Designing a minibinder against a Parabacteroides DUF3244 protein

A lone tyrosine lies on a sheet of the DUF3244 domain-containing protein from Parabacteroides. Around it are threonines, glycines and a leucine, and the bordering loops carry both acidic and basic side chains. This surface is the site for a minibinder of 63 residues folded into three helices. All the structures and binding outcomes described here are computed, not measured in a laboratory.

Target sequence: MKTIKKLGNLILILTISLPCFAKKKVEFKGDFRKWIKTSTSEIPIHGWVEDNNKDLLLEFSTNLGTVQVTVTNSEGEIVYNQSIVTKPSVVISLDEEIREGATVSITDGKNLVYGEI

Starting binder sequence: SERREMLRRLRMEILSALDEFLDKKRDEPGAPEKIDYYIGQLQPPNPDDLRRVIAGIRAEIAQ

Modelled complex:
């Protein structure tokens, strides 16, 4: 007998409102229409550089599967290039500070969003 | 600096051109590999190299 207890899923929406501590929001652009089937015009990905300037917080408002995240520094060097499984919150830690002029791109090979810091 | 700003604009133009490439070509064989290749081409430190990358993406779009 399989009785699966469905725990009430408490989706804790961590609304990180950091007006005093937020360093930089990443303003994403790009074509997301094939990633999600929705009438919304909002890109389902949000990003911030944390106060330590080394952590990139990514929030995925929907499951996008596995994506490749690429971060370049302001000189154009790739400082991160890994595939991740999307989760509501993902933190990417870099070996160097993320400075103005850095870029972030997120793709599954068929869709691309991108932004700059 | 004006040079850094120009390089930044050209890199963003590369990413914008890749967005256009996907709009037209996402279902073609090899498109994921081309995206991976062109993301790697953000690294050249001079404007003429970046302009050549942009032209290459536009040629891919025109095929």
């Amino acid at each position: 007998m399989k009785t699966i207890k469905k725990l009430g899923n408490l989706i804790l929406i961590l609304t990180i409102s950091l007006p005093c501590f937020a360093k930089k929001k990443v303003e994403f652009k790009g074509d997301f229409r094939k990633w999600i089937k929705t009438s919304t015009s909002e890109i389902p990905i949000h990003g911030w550089v944390e106060d330590n300037n080394k952590d990139l917080l990514l929030e995925f408002s929907t499951n996008l599967g596995t994506v490749q995240v690429t971060v370049t520094n302001s000189e154009g060097e790739i400082v991160y290039n890994q595939s991740i499984v999307t989760k509501p919150s993902v933190v990417i830690s870099l070996d160097e500070e993320i400075r103005e002029g850095a870029t972030v791109s997120i793709t599954d090979g068929k869709n691309l969003v991108y932004g700059e810091i | 600096s004006e040079r850094r700003e120009m390089l930044r604009r050209l890199r963003m133009e590369i990413l914008s051109a890749l967005d256009e490439f996907l709009d037209k070509k996402r279902d073609e064989p090899g498109a994921p590999e081309k995206i991976d290749y062109y993301i790697g081409q953000l690294q050249p430190p001079n404007p003429d190299d970046l302009r050549r990358v942009i032209a290459g993406i536009r040629a891919e779009i025109a095929q």

At the start, the binder's first helix lays M12, L15 and D19 against the tyrosine, target Y114, while its second helix crosses target T70, T72 and T107. Each variant is built on the best design so far, called the baseline, and compared with it.

The first variant carries R11K in helix 1, where the arginine rests on target G76 and hydrogen-bonds to the backbone of S74 and E75. In silico, R11K should raise affinity, and it enters the baseline. The lysine hydrogen-bonds to target T72 and the backbone of N73, and lies against T72, G76 and T103. This closer engagement with the sheet may outweigh a hydrogen bond lost between binder R26 and target N111.

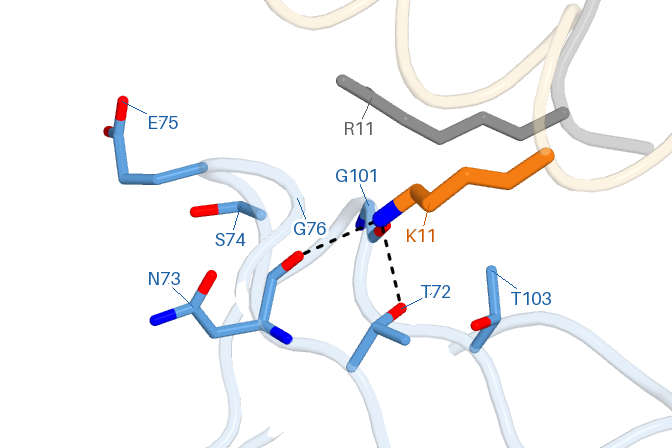
R11K is shown with the old side chain in gray, the new one in orange and target residues, including T72, N73, G76 and T103, in blue. Each close-up shows one of several predicted models, with close polar atoms joined by dashes; the text goes by what most predictions agree on, which may be fewer bonds.

M12N and P45V come together. Binder M12, in helix 1, covers target Y114, G115 and E116, and the loop residue P45 touches target G76. Judged against the baseline, the pair is predicted to bind far more weakly and is discarded. The model finds no reliable placement for the binder. Exchanging methionine for a short polar amide could undo the packing beside the tyrosine, but the loss of the proline may also matter.

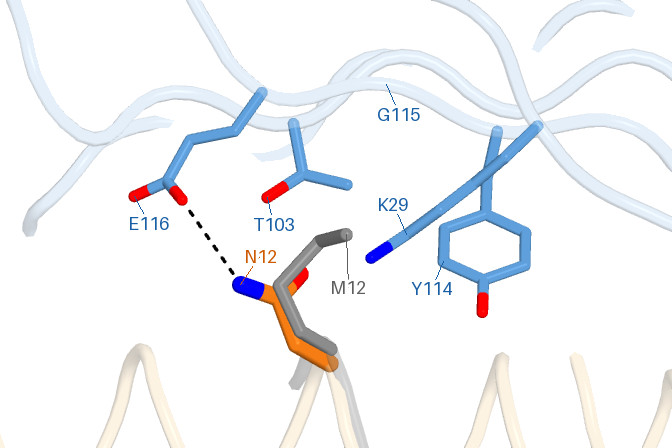
M12N is shown near target Y114, G115 and E116.

D36Y replaces a helix 2 aspartate that only grazes target Q68. The prediction places this variant above the baseline, and it is carried forward. The tyrosine lies across target Q68, T107 and G109 and hydrogen-bonds to the backbone of D108 and G109. Its ring probably covers surface that the aspartate is too short to reach, while its hydroxyl suits the polar loop.

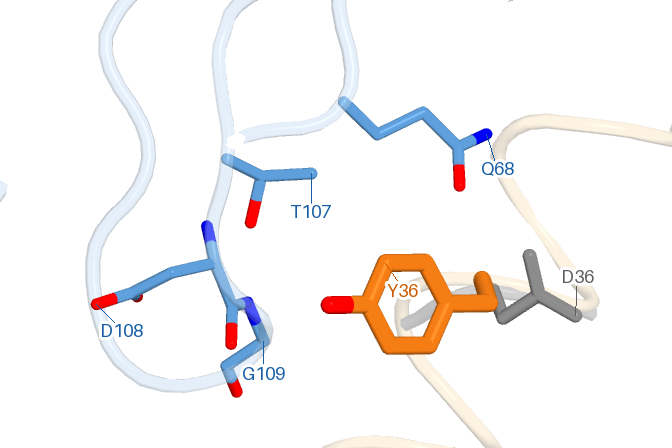
D36Y is shown with target Q68, T107, D108 and G109.

A31L enlarges a helix 2 alanine at the edge of contact with target G109. When it is modeled, the complex is destabilized, so alanine stays. Leucine makes no more of G109 than alanine does. Elsewhere, binder P32 gains contact with target K110 and binder D27 loses a salt bridge to target K34, but these shifts do not clearly explain the result.

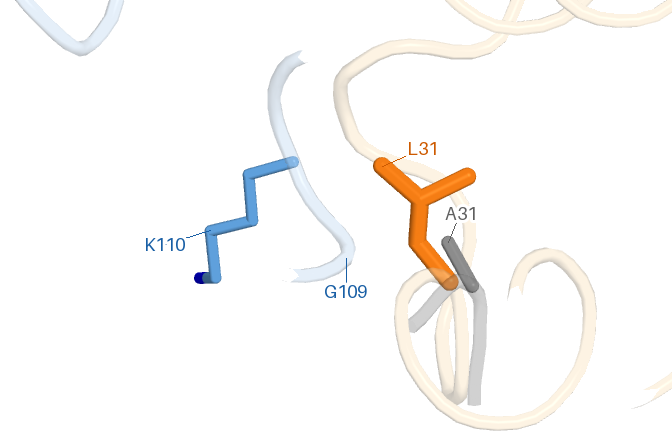
A31L is shown beside target G109 and K110.

L22R changes a helix 1 leucine that nestles against target K110, N111 and L112. Versus the baseline, this variant is expected to be much the weaker binder, and it is dropped. No dependable binding arrangement emerges. A long, charged side chain is probably a poor substitute for a compact nonpolar one next to the target's own leucine.

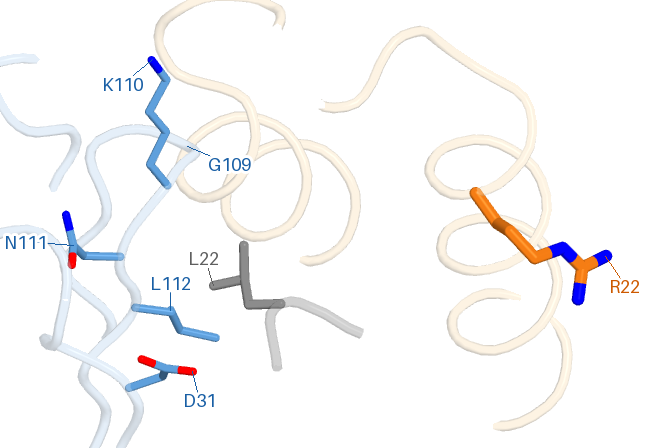
L22R is laid onto the earlier design's pose, near target K110, N111 and L112.

R8L and P32R are made together. In helix 1, R8 forms a salt bridge with target E116, and in helix 2, P32 rests on target G109. By computation, the pair should raise affinity, and both replacements join the baseline. L8 contacts target G101 and E116, while R32 keeps the G109 contact and hydrogen-bonds to the backbone of target D108. Binder K11 and M12 gain packing on target T103 and G115, respectively, although binder D27 loses its salt bridge. Better packing may compensate for the lost charge pairs, but neither replacement can be credited alone.

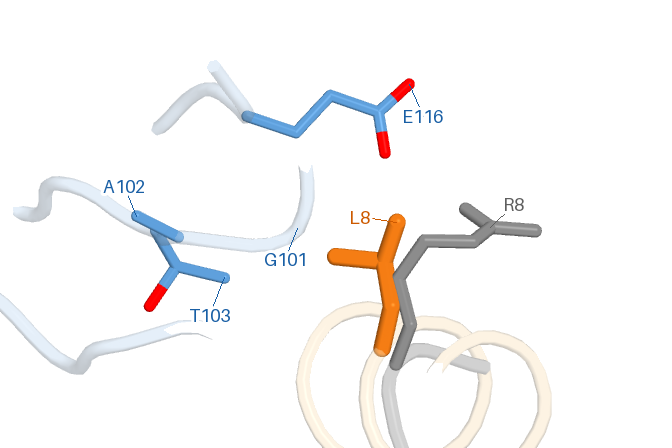
R8L is shown with target G101, A102, T103 and E116.

L22P again replaces the leucine that meets target K110, N111 and L112. Compared with the baseline, it gives greatly diminished predicted binding, and leucine is retained. The binder cannot be placed with confidence. Proline can disrupt a helix, but since arginine also fares badly here, the simplest shared explanation is the loss of the leucine's packing.

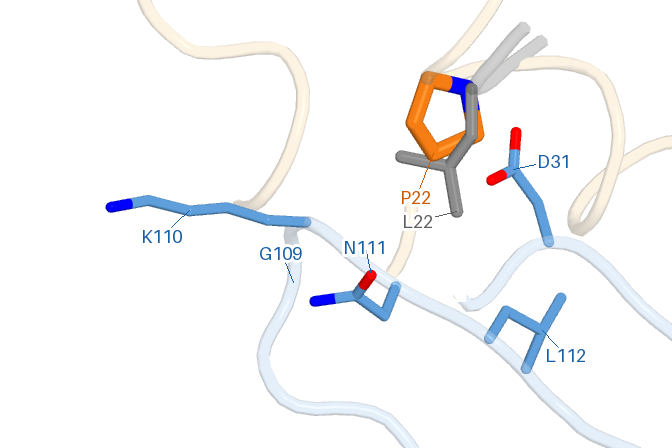
L22P is superimposed on the earlier design's pose, beside target K110, N111 and L112.

I35K puts lysine in place of a helix 2 isoleucine that sits on target T107 and G109. The calculation ranks it far below the baseline, which is unchanged. The model settles on no convincing complex. Lysine would bring a charge to a spot where the helix lies close to the target, and shedding its surrounding water is likely to be costly.

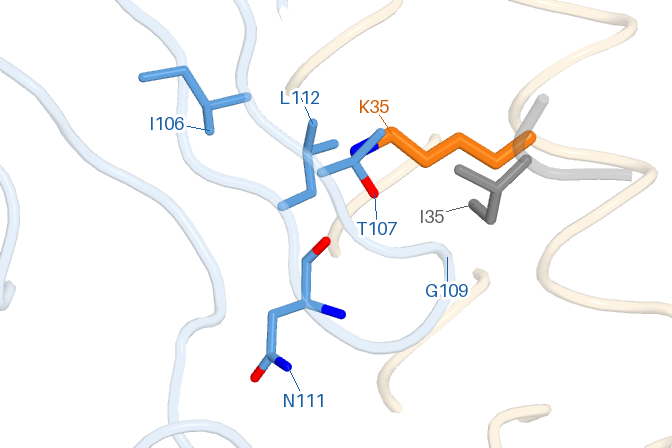
I35K is laid onto the earlier design's pose, near target T107, G109 and L112.

K11R and D19Q both alter helix 1. K11 contacts target T72, G76 and T103, with hydrogen bonds to T72 and the backbone of N73 and G101. D19 touches target G30 and Y114 and bonds to the backbone of D31, close to that residue's negative charge. With both replacements modeled, the complex is stabilized, and this variant becomes the baseline. R11 retains the bonds to target T72 and G101, while Q19 bonds to the backbone of both target D31 and L112. Relief of charge repulsion by the neutral amide is a plausible cause, especially as arginine earlier trails lysine at position 11, but D19Q is not tested alone.

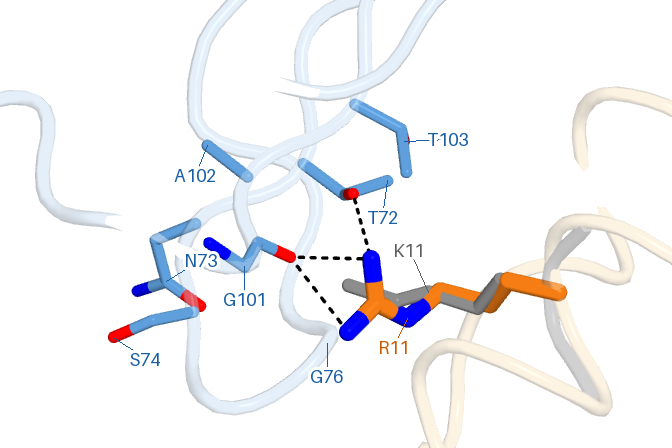
K11R is shown among target T72, N73, G76, G101 and T103.

L7F replaces a helix 1 leucine that just brushes target E75. Relative to the baseline, the variant is predicted to be a far weaker binder and is set aside. The phenylalanine finds no consistent contact with the target. So small a change in contacts does not explain so large an effect.

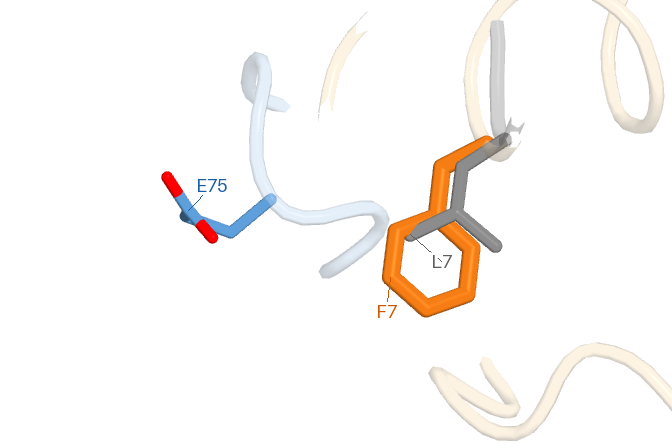
L7F is shown with target E75.

R11M is paired with G40S. The arginine lies on target T72 and G76 and hydrogen-bonds to T72 and the G101 backbone, whereas G40, in helix 2, scarcely reaches target I78. In silico, the pair should lower affinity sharply, and neither replacement is kept. The binding geometry becomes uncertain. Methionine's side chain cannot donate the hydrogen bonds that both arginine and lysine supply, a likely cause, although this variant alone cannot exclude the serine.

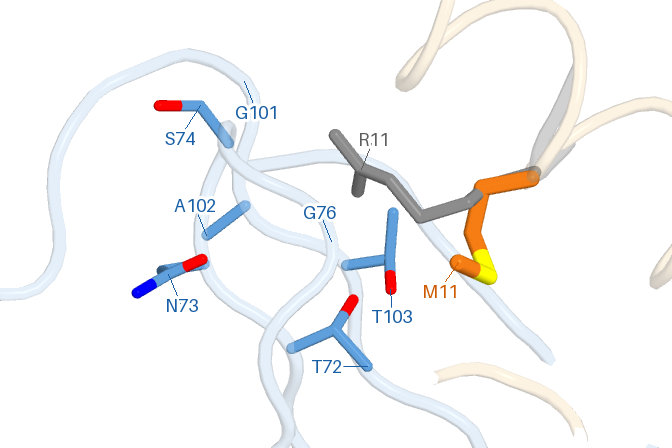
R11M is shown near target T72, G76 and G101.

R26K changes a binder loop arginine that leans on target K34 and bonds to the backbone of K110. Judged against the baseline, it makes little difference to predicted binding, and arginine stays. The lysine only skims target K110 and N111. Binder Q19 gains contacts with target K29, L112 and Y114, while binder M12 loses target G115 and binder Y36 loses its bond to target D108. Either these shifts balance or the arginine's contacts contribute little.

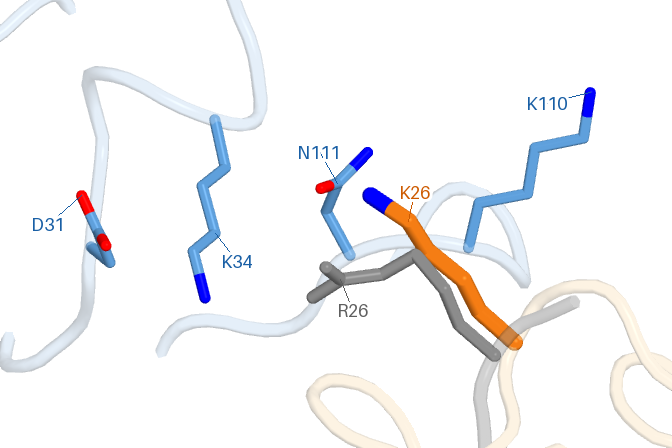
R26K is shown with target D31, K34, K110 and N111.

G40S now comes with I54V. The glycine is in marginal contact with target I78, and I54, in helix 3, has no lasting contact with the target. The prediction puts the variant about level with the baseline, so it is not adopted. S40 remains marginal and V54 stays out of the interface. Serine thus appears tolerated, which points to R11M as the main cause of the earlier loss.

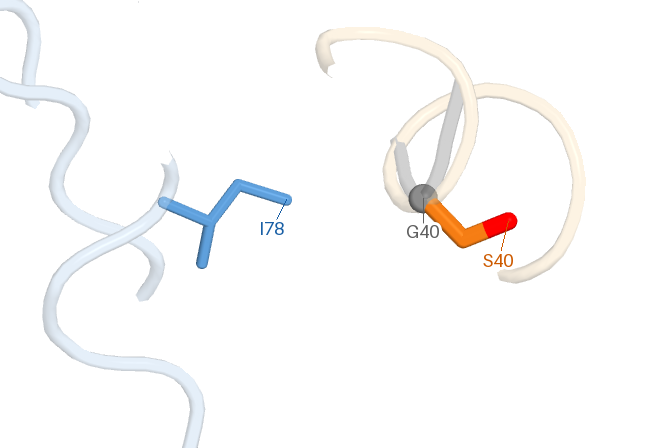
G40S is shown beside target I78.

L18I and Y36L alter one helix each. L18 lightly touches target L112, while Y36 covers target Q68, T107 and G109 and bonds to the D108 backbone. When the pair is modeled, the complex is less stable, and the baseline stands. I18 gains packing against target L112, but L36 hardly reaches Q68 and T107, and binder R11 loses its hold on target T72 and G76. The result fits a need for tyrosine's reach at position 36, though I18 may share responsibility.

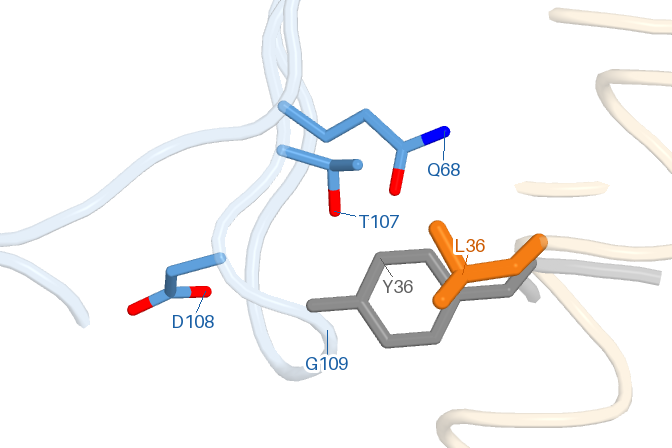
Y36L is shown with target Q68, T107, D108 and G109.

L7R and Q19I both lie in helix 1. L7 brushes target E75, and Q19 rests on target G30 and D31 while bonding to the backbone of D31 and L112. Versus the baseline, this variant is expected to be the weaker binder and is not kept. R7 forms a salt bridge with target E75, and I19 contacts target G30, D31, L112 and Y114. However, the glutamine's hydrogen bonds vanish, as does the bond from binder R11 to target T72. The added contacts may not repay these losses, although the two replacements cannot be separated.

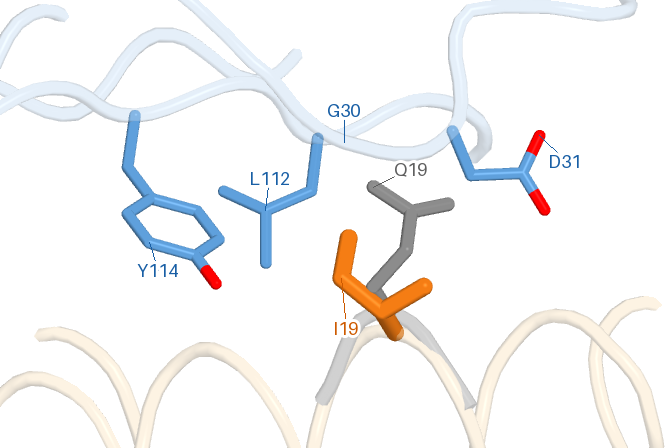
Q19I is shown among target G30, D31, L112 and Y114.

L8K replaces the helix 1 leucine lying against target G101 and E116. By computation, it should lower affinity, so leucine remains. Lysine keeps both contacts and adds a salt bridge to E116, like the one made by the original arginine. An exposed charge pair often gains little over contact with water, and nonpolar packing seems to be worth more at this position.

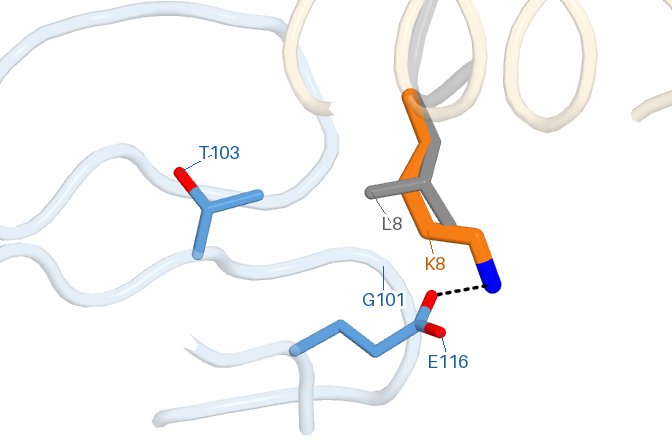
L8K is shown with target G101, T103 and E116.

I35Y introduces an aromatic ring where isoleucine meets target T107 and G109. Set against the baseline, it confers much poorer predicted binding and is rejected. No trustworthy placement of the binder results. The ring is probably too bulky for this close approach, which would make fit a concern here as well as the charge brought by lysine.

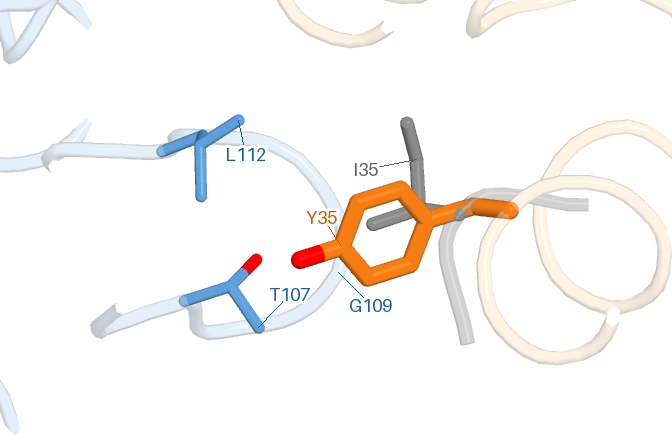
I35Y is shown near target T107, G109 and L112.

L18E and I35V replace, respectively, the leucine at the fringe of target L112 and the isoleucine on target T107 and G109. The calculation places the pair far below the baseline, and both are discarded. E18 remains at the fringe, V35 only grazes its two partners, and binder M12 and L42 lose contact with target G115 and T72, respectively. Valine may be too short to fill the space, but a charge beside the nonpolar L112 could also be to blame.

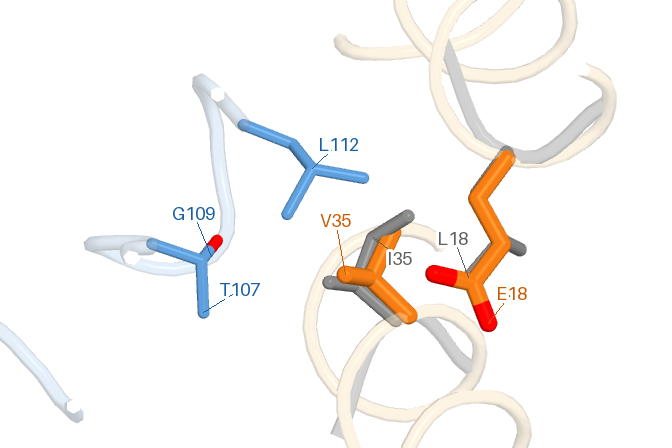
I35V and L18E are shown with target T107, G109 and L112.

The best design overall is the baseline established by K11R and D19Q. It differs from the start by R8L, D19Q, P32R and D36Y, since position 11 has returned to arginine. It is predicted to bind far better than the starting design, and its interface is modeled with confidence.

Final binder sequence: SERREMLLRLRMEILSALQEFLDKKRDEPGAREKIYYYIGQLQPPNPDDLRRVIAGIRAEIAQ

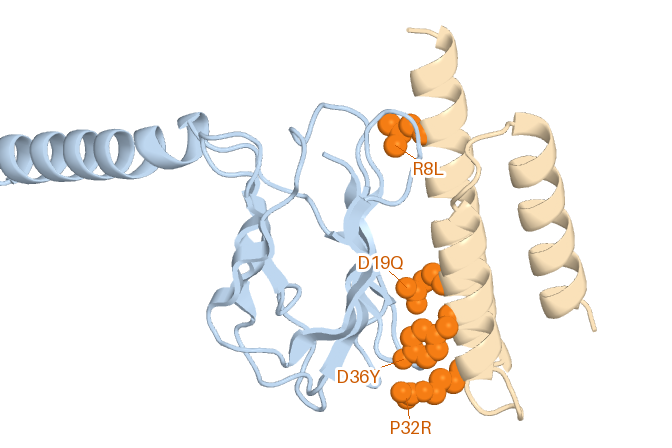
The final complex is shown with the target in pale blue, the binder in pale orange and the side chains that differ from the start as orange spheres.

Against this target, the predictions favor closely fitted nonpolar side chains flanked by hydrogen-bond donors, many of which reach the target's backbone. The clearest nonpolar preferences are leucine at binder position 22, against target K110, N111 and L112, and isoleucine at 35, against target T107 and G109. Leucine is also preferred to lysine at position 8. Binder M12 and L15 cover target Y114, although M12 is changed only in a pair and L15 is untested.

Among the polar contacts, the predictions favor lysine or arginine at binder position 11 to reach target T72, and tyrosine at 36 to span target Q68 and the D108 loop. Paired replacements also support a neutral glutamine at 19 beside target D31. Binder R32 accompanies a gain without being tested alone, and positions 26 and 40 appear to tolerate modest changes.

The predictions disfavor arginine or proline at binder position 22, charge or a change of size at 35, loss of the donor at 11, and added bulk at the peripheral positions 7 and 31. They also give little reason to pursue salt bridges for their own sake, since the variants that add one to target E75 or E116 are both predicted to bind more weakly.